# Designing a minibinder for a Bacillus DUF3055 domain-containing protein

Target sequence: MFDYLYQTTEDTKVHHVGFVTNDFRYDLALIYTNQFFGKTMILCIQSGTSALFDHSDLDDIDMVQSVFKLRTPQEAAEIANFLRYQISNLPFENQY

Starting binder: SNEAYGYSVEEIARYATPVHQVIEAVVRETGDEEEAEREGFEAVEELVRENGLSERAEQILKNMAEQFVAEAMKRLAAANQ

Co-folded model of the target and the binder:
Amino acid sequence: MFDYLYQTTEDTKVHHVGFVTNDFRYDLALIYTNQFFGKTMILCIQSGTSALFDHSDLDDIDMVQSVFKLRTPQEAAEIANFLRYQISNLPFENQY
Amino acid sequence: SNEAYGYSVEEIARYATPVHQVIEAVVRETGDEEEAEREGFEAVEELVRENGLSERAEQILKNMAEQFVAEAMKRLAAANQ
């Protein structure tokens, strides 16, 4: 029942957030671990689209709009600001 | 964790790490983007077979594998400057 594909001392963690803008609801999963190059994998649950983000990636509003297939750059800017806050508050175990 | 979308976020999170580890190792050893993508997709397909994952979960994990390859290749290029 327990399979060893990889064995590590760290678990992948998920932070679930919901965000509503205009008429659209976005349910996001922030998937993080010390292993993802210091980035967070952000998955939009409805669309199944995802990408790795750090703070600098979130400054690229066109990329945010493209990755999550958002309808407007204003929506992308709102979501980017929200995500920047959420990522800043994630606990990472590699801190001293 | 919403079955209406054809996958579980918990499954995705559980299996993203081993896929990432395979891809990182292949990029580190070979620097070959196509080989890393091939090996990452094979790792996803094996996880699907072993754990009975849905087609939707497979699609999402393969998209994540592409993201892991792109990031690993970017970091390799930066390290070689």
């Amino acid at each position: 029942m327990f399979d060893y594909l990889y064995q590590t001392t760290e678990d992948t963690k998920v932070h679930h957030v919901g965000f509503v803008t205009n008429d659209f609801r976005y349910d996001l999963a922030l998937i993080y671990t010390n292993q993802f190059f210091g980035k967070t994998m952000i998955l939009c649950i409805q669309s199944g689209t995802s990408a790795l983000f750090d703070h600098s990636d979130l400054d690229d509003i066109d990329m945010v709009q493209s990755v999550f297939k958002l309808r407007t750059p204003q929506e992308a800017a709102e979501i980017a600001n929200f995500l920047r806050y959420q990522i800043s508050n994630l606990p990472f175990e590699n801190q001293y | 964790s919403n079955e209406a979308y054809g996958y579980s976020v918990e499954e995705i999170a559980r299996y993203a790490t081993p896929v990432h580890q395979v891809i990182e190792a292949v990029v580190r050893e070979t620097g070959d983007e196509e080989e890393a993508e091939r090996e990452g997709f094979e790792a996803v397909e094996e996880l699907v077979r072993e754990n009975g994952l849905s087609e939707r979960a497979e699609q999402i994990l393969k998209n994540m594998a592409e993201q892991f390859v792109a990031e690993a290749m970017k970091r390799l290029a930066a390290a070689n400057q």

However plausible they seem, all structures and binding outcomes here are computed, not measured.

## The binder's opening loop and helices 1 and 3

Design 1. In the starting binder, our first parent, Y5 touches target I45 and Q46, Q21 touches target Y6, and E71 forms a salt bridge with target K39. What do Y5→T, Q21→F and E71→L do?

Result: Predicted affinity falls sharply, and no reliable complex emerges. Losing the tyrosine ring or the salt bridge could be responsible.

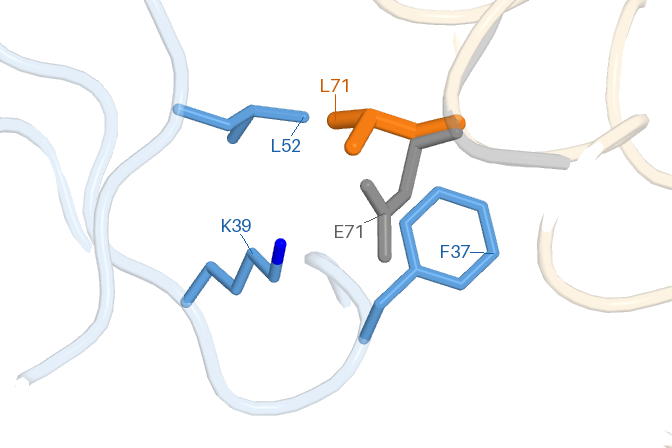
E71→L overlaid on the parent's pose near target F37, K39 and L52, with the old side chain gray, the new orange and the target blue. Throughout, dashed lines are the polar contacts of just the one model drawn; some don't hold up in repeat predictions, and the text doesn't count them.

Design 2. Beside Y5, binder Y7 touches target L43 and hydrogen-bonds to the I45 backbone, while F68 meets target F36, M41 and L52. How do Y5→F, Y7→P and F68→Y fare?

Result: Predicted binding is far weaker, with no dependable pose. Proline may distort the loop, and a hydroxyl at 68 may suit its oily surroundings poorly.

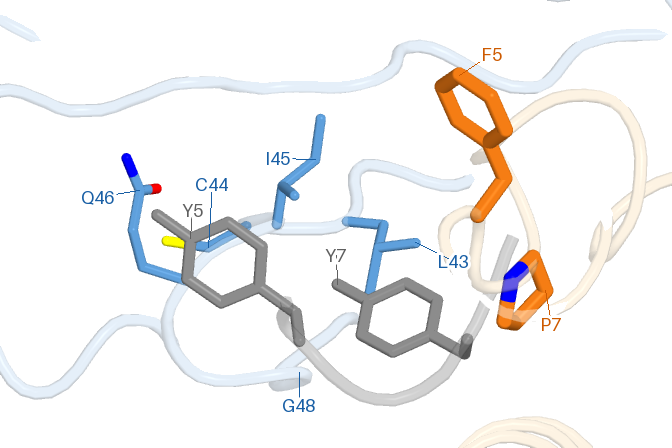
Y7→P and Y5→F overlaid on the parent's pose near target L43, I45 and Q46.

Design 3. Binder V9 nestles among target V14, H16, A29 and I45, while A72 and R75 touch target F37. What follows from V9→A, A72→L and R75→S?

Result: Computed binding goes down steeply, leaving the placement uncertain. Alanine may underfill the valine's site, though the changes near target F37 could also matter.

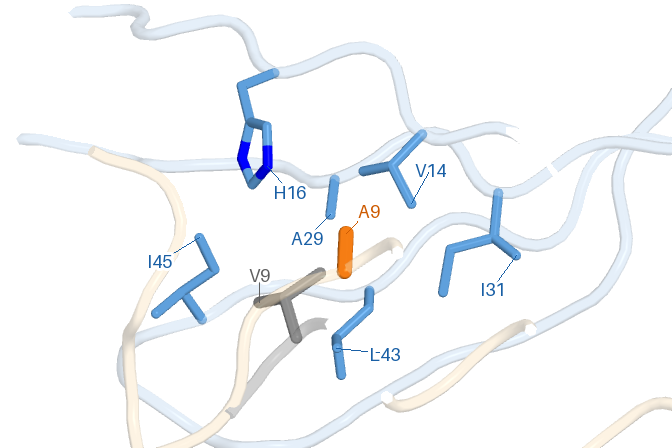
V9→A overlaid on the parent's pose near target V14, H16, A29 and I45.

Design 4. Binder Y7, H20 and R56 hydrogen-bond to the target backbone at I45, Q35 and S47, respectively. What happens with Y7→E, H20→W and R56→Y?

Result: The set is predicted to be very damaging, and its contacts cannot be trusted. One possible cause is glutamate's charge beside hydrophobic target L43 and I45.

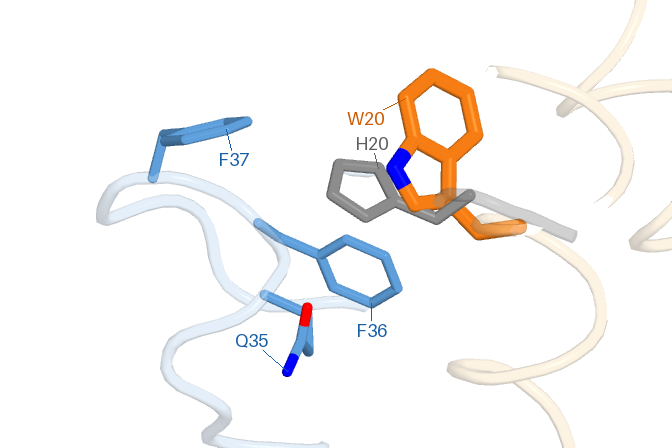
H20→W beside target Q35, F36 and F37.

## Around target F36, F37 and K39

Design 5. Binder Q21 touches target Y6, E24 has no steady partner, and E71 pairs with target K39. What do Q21→R, E24→Q and E71→I bring?

Result: Predicted affinity falls greatly, without a credible complex. Isoleucine cannot keep the salt bridge, which may contribute.

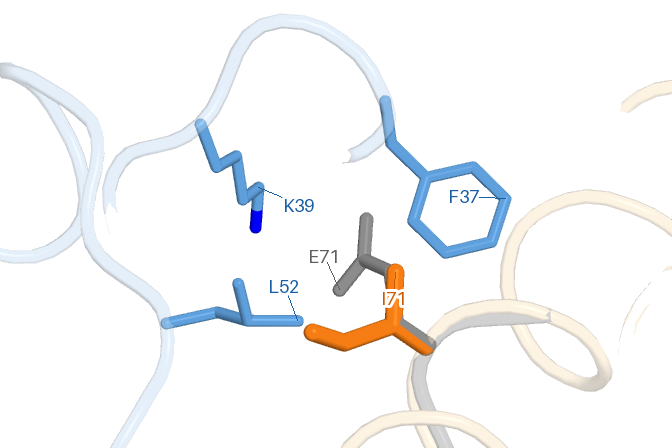
E71→I overlaid on the parent's pose near target F37, K39 and L52.

Design 6. Binder M64 lies against target M41 and L43, and A72 and R75 against target F37. How about M64→R, A72→N and R75→K?

Result: Predicted binding is much weaker, and the pose is unresolved. Burying arginine's charge against hydrophobic side chains is a plausible cost.

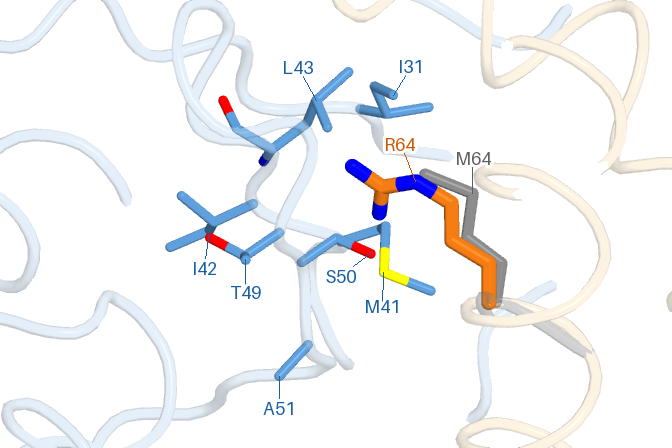
M64→R overlaid on the parent's pose near target M41 and L43.

Design 7. Binder Y7 contacts target L43 and I45, E71 pairs with target K39, and A72 meets target F37. What comes of Y7→M, E71→M and A72→V?

Result: Computed binding goes far down, with no convincing arrangement. The methionines give up an aromatic ring and a charge, either of which may matter.

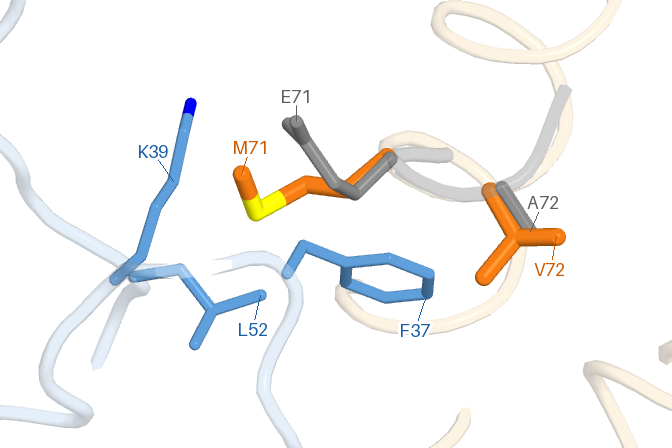
E71→M and A72→V overlaid on the parent's pose near target F37, K39 and L52.

Design 8. Binder H20 rests on target Q35, F36 and F37, I60 on target G48, and R75 on target F37 near K39. What do H20→W, I60→V and R75→H do?

Result: Predicted affinity rises, and this design becomes the parent. W20 keeps the same neighbors and hydrogen-bonds to target Q35, V60 grazes target L43 and G48, and H75 stays on target F37 without arginine's backbone bond. A broader ring at 20 or less repulsion from target K39 may explain the gain. Evidently W20 alone does not account for design 4.

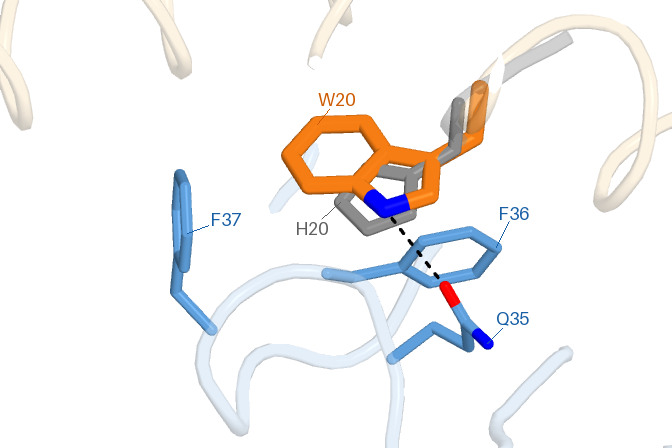
H20→W with target Q35, F36 and F37.

Design 9. Binder S8 and R28 lack steady target contacts, while F68 touches target F36, M41 and L52. How do S8→D, R28→Q and F68→M compare?

Result: They are predicted to be tolerated, with little difference, so the parent stays. M68 loses target L52 but keeps F36 and M41, suggesting that a flexible hydrophobic chain suffices. Elsewhere, binder E10 gains a hydrogen bond to target H16, and T17 leaves target Q35.

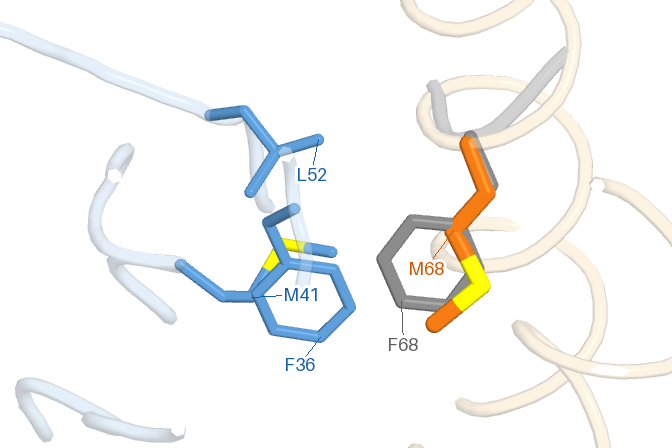
F68→M beside target F36, M41 and L52.

Design 10. Binder T17 touches target Q35, N63 hydrogen-bonds to target S50, and F68 still meets target F36, M41 and L52. What about T17→V, N63→Q and F68→M?

Result: The trio is predicted to be advantageous and is carried forward. V17 adds contact with target T33, and Q63 reaches target T49 while keeping the S50 bonds, although M64 loses target L43. Since M68 behaves as in design 9, the added packing at 17 or 63 is the likelier benefit.

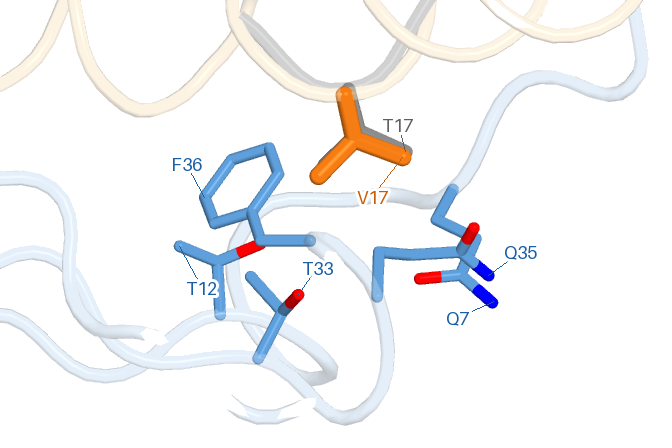
T17→V near target T12, T33, Q35 and F36.

Design 11. Binder Q21 now only brushes target Y6 and Q35, E71 pairs with target K39, and K74 sits near that same positive charge. What follows from Q21→E, E71→M and K74→R?

Result: Predicted binding is far weaker, with no trustworthy pose. Every design that removes E71 fares badly, which implicates the salt bridge, though none isolates it.

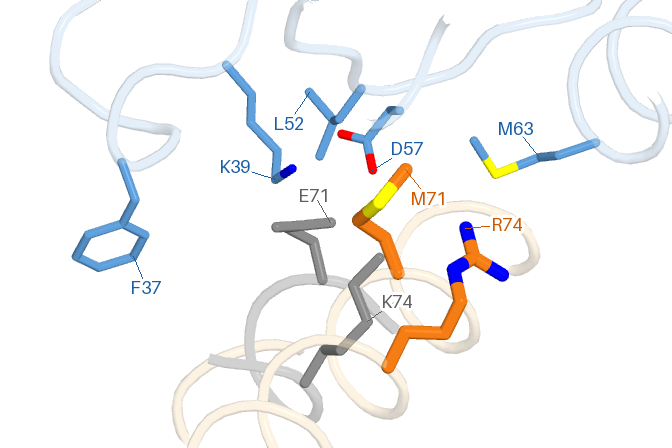
E71→M and K74→R near target F37, K39, L52 and D57.

## Around target T9, T33 and S50

Design 12. Binder N2 grazes target I45, R14 lies on target T9, and R56 hydrogen-bonds to the backbone of target S47. What do N2→T, R14→D and R56→T bring?

Result: Computed binding goes down sharply. T2 and T56 make no steady contact, and D14 only skims target T12. Binder V17 also loses target T33, and E24 loses the contact it has with target F37 in the parent. The shorter side chains probably cannot match the arginines' reach.

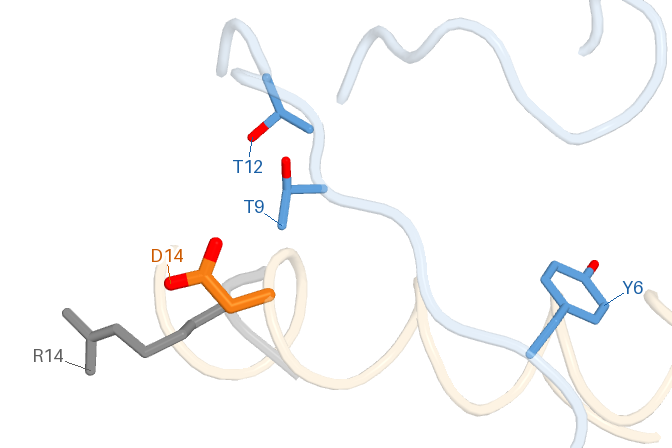
R14→D near target Y6, T9 and T12.

Design 13. Binder E46 has no steady partner, Q63 engages target T49 and S50, and Q67 touches target A51. How do E46→Q, Q63→N and Q67→H fare?

Result: Predicted affinity falls. N63 keeps only the backbone bond to target S50, while H67 adds packing and a backbone bond there. Glutamine's extra length at 63 may be worth more than histidine's new contacts.

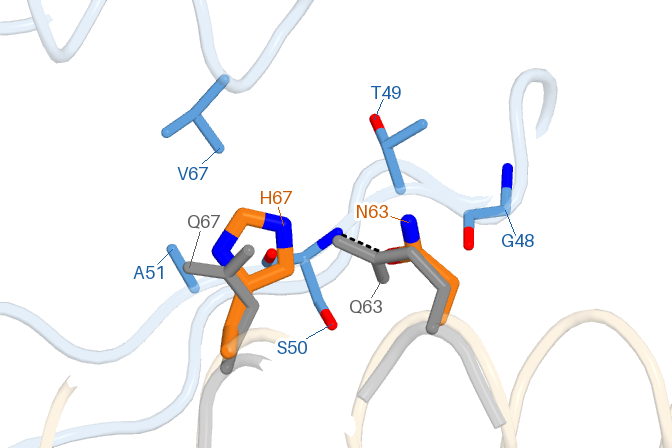
Q63→N and Q67→H beside target T49, S50 and A51.

Design 14. Binder V17 meets target T33 and Q35, Q67 meets target A51, and A72 brushes target F37. What happens with V17→I, Q67→V and A72→N?

Result: Predicted binding is about the same, and the parent is kept. I17 trades target Q35 for F36, V67 adds target M41 and L52, and N72 settles on target F37 as binder E24 leaves it. These positions seem adaptable, though gains and losses could be cancelling.

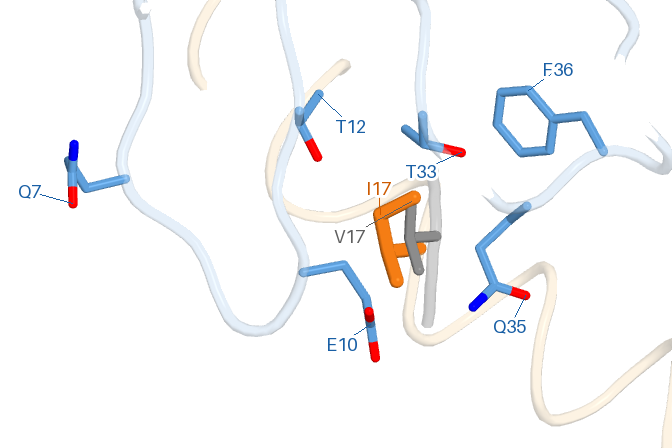
V17→I near target T33, Q35 and F36.

Design 15. Binder R14 touches target T9, while E46 and L47 in helix 2 have no steady target contact. What comes of R14→H, E46→T and L47→N?

Result: The combination is predicted to be severely damaging. H14 loses target T9, V17 loses target T33, E24 loses target F37, and W20 drops its hydrogen bond to target Q35. Helix 1 may shift, either through losing arginine or because polar N47 unsettles the fold.

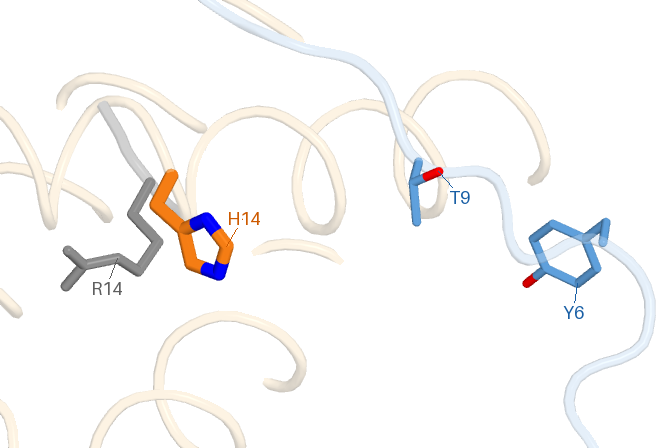
R14→H near target Y6 and T9.

Design 16. Binder R14 rests on target T9, M68 on target F36 and M41, and H75 on target F37. What do R14→M, M68→K and H75→I do?

Result: Predicted affinity falls steeply, and no reliable pose remains. Lysine's charge probably suits the hydrophobic patch poorly, and losing R14 may add to the cost.

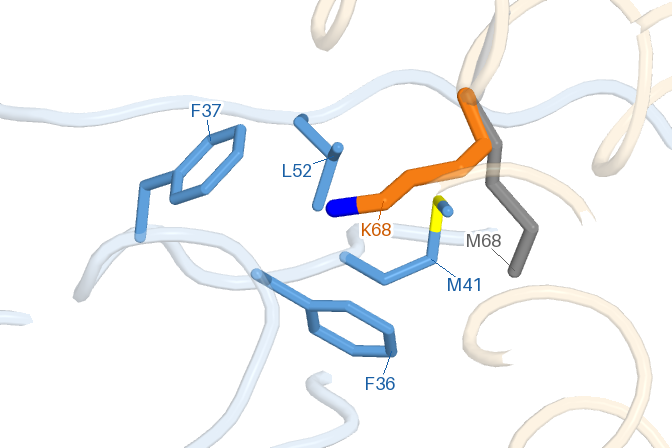
M68→K overlaid on the parent's pose near target F36, F37, M41 and L52.

Design 17. Binder Y15 and A43 lack steady target contacts, and Q21 lightly touches target Y6 and Q35. How about Y15→W, Q21→E and A43→T?

Result: Predicted binding is much weaker. None of the new residues holds the target, while V17 loses target T33 and M64 gains target S50. These contacts do not explain so large a drop.

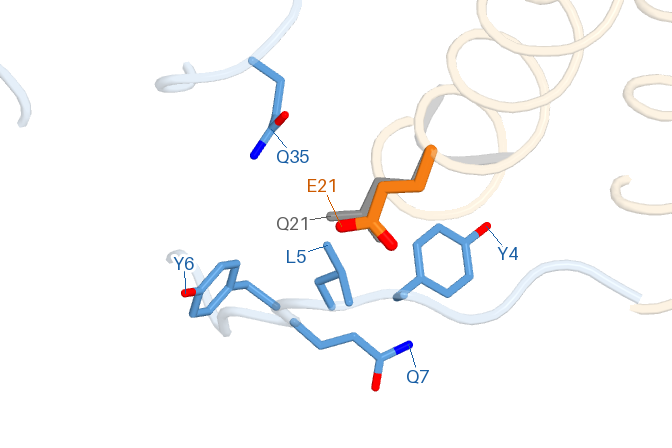
Q21→E near target Y6, Q7 and Q35.

Design 18. In the parent, A4 and P18 have no steady target partner, and R14 touches target T9. What follows from A4→K, R14→E and P18→I?

Result: Computed binding goes down greatly. None of the three makes a lasting contact, and binder V17 and E24 lose target T33 and F37, respectively. This again suggests that R14 helps seat helix 1, although it is never changed alone.

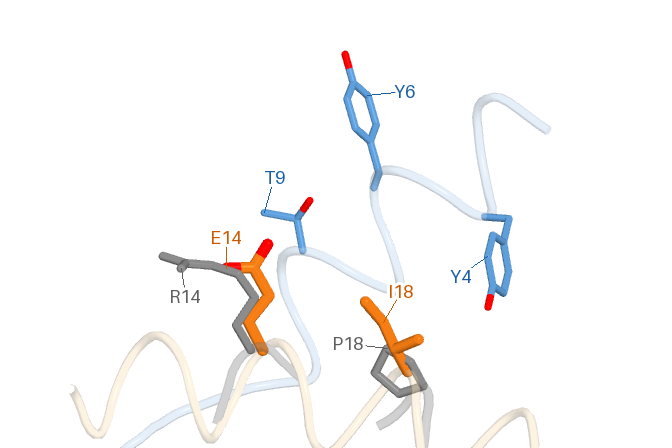
R14→E and P18→I near target Y4, Y6 and T9.

## The whole interface

The best binder is design 10, with far stronger predicted binding than the start. It carries T17→V, H20→W, I60→V, N63→Q, F68→M and R75→H.

Final sequence: SNEAYGYSVEEIARYAVPVWQVIEAVVRETGDEEEAEREGFEAVEELVRENGLSERAEQVLKQMAEQMVAEAMKHLAAANQ

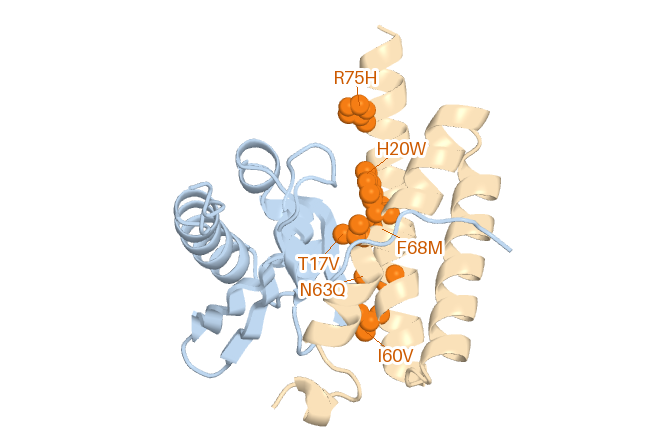
The final complex, with the target pale blue, the binder pale orange and the changed side chains as orange spheres.

The predictions favor covering target F36, F37 and M41 with tryptophan at binder position 20, hydrophobic side chains at 64 and 68, and histidine at 75. They also favor valine or isoleucine at 17, against target T33, and glutamine at 63, reaching target T49 and S50. Because the changes come in groups, each preference is an inference.

The favored designs keep binder Y5, Y7 and V9 around target I45, long arginines at 14 and 56 for target T9 and S47, and a negative charge at 71 for target K39. The predictions argue against positive charges at 64 or 68, shrinking the side chains around target I45, replacing R14 or E71, and assuming that a residue without target contacts is free to change.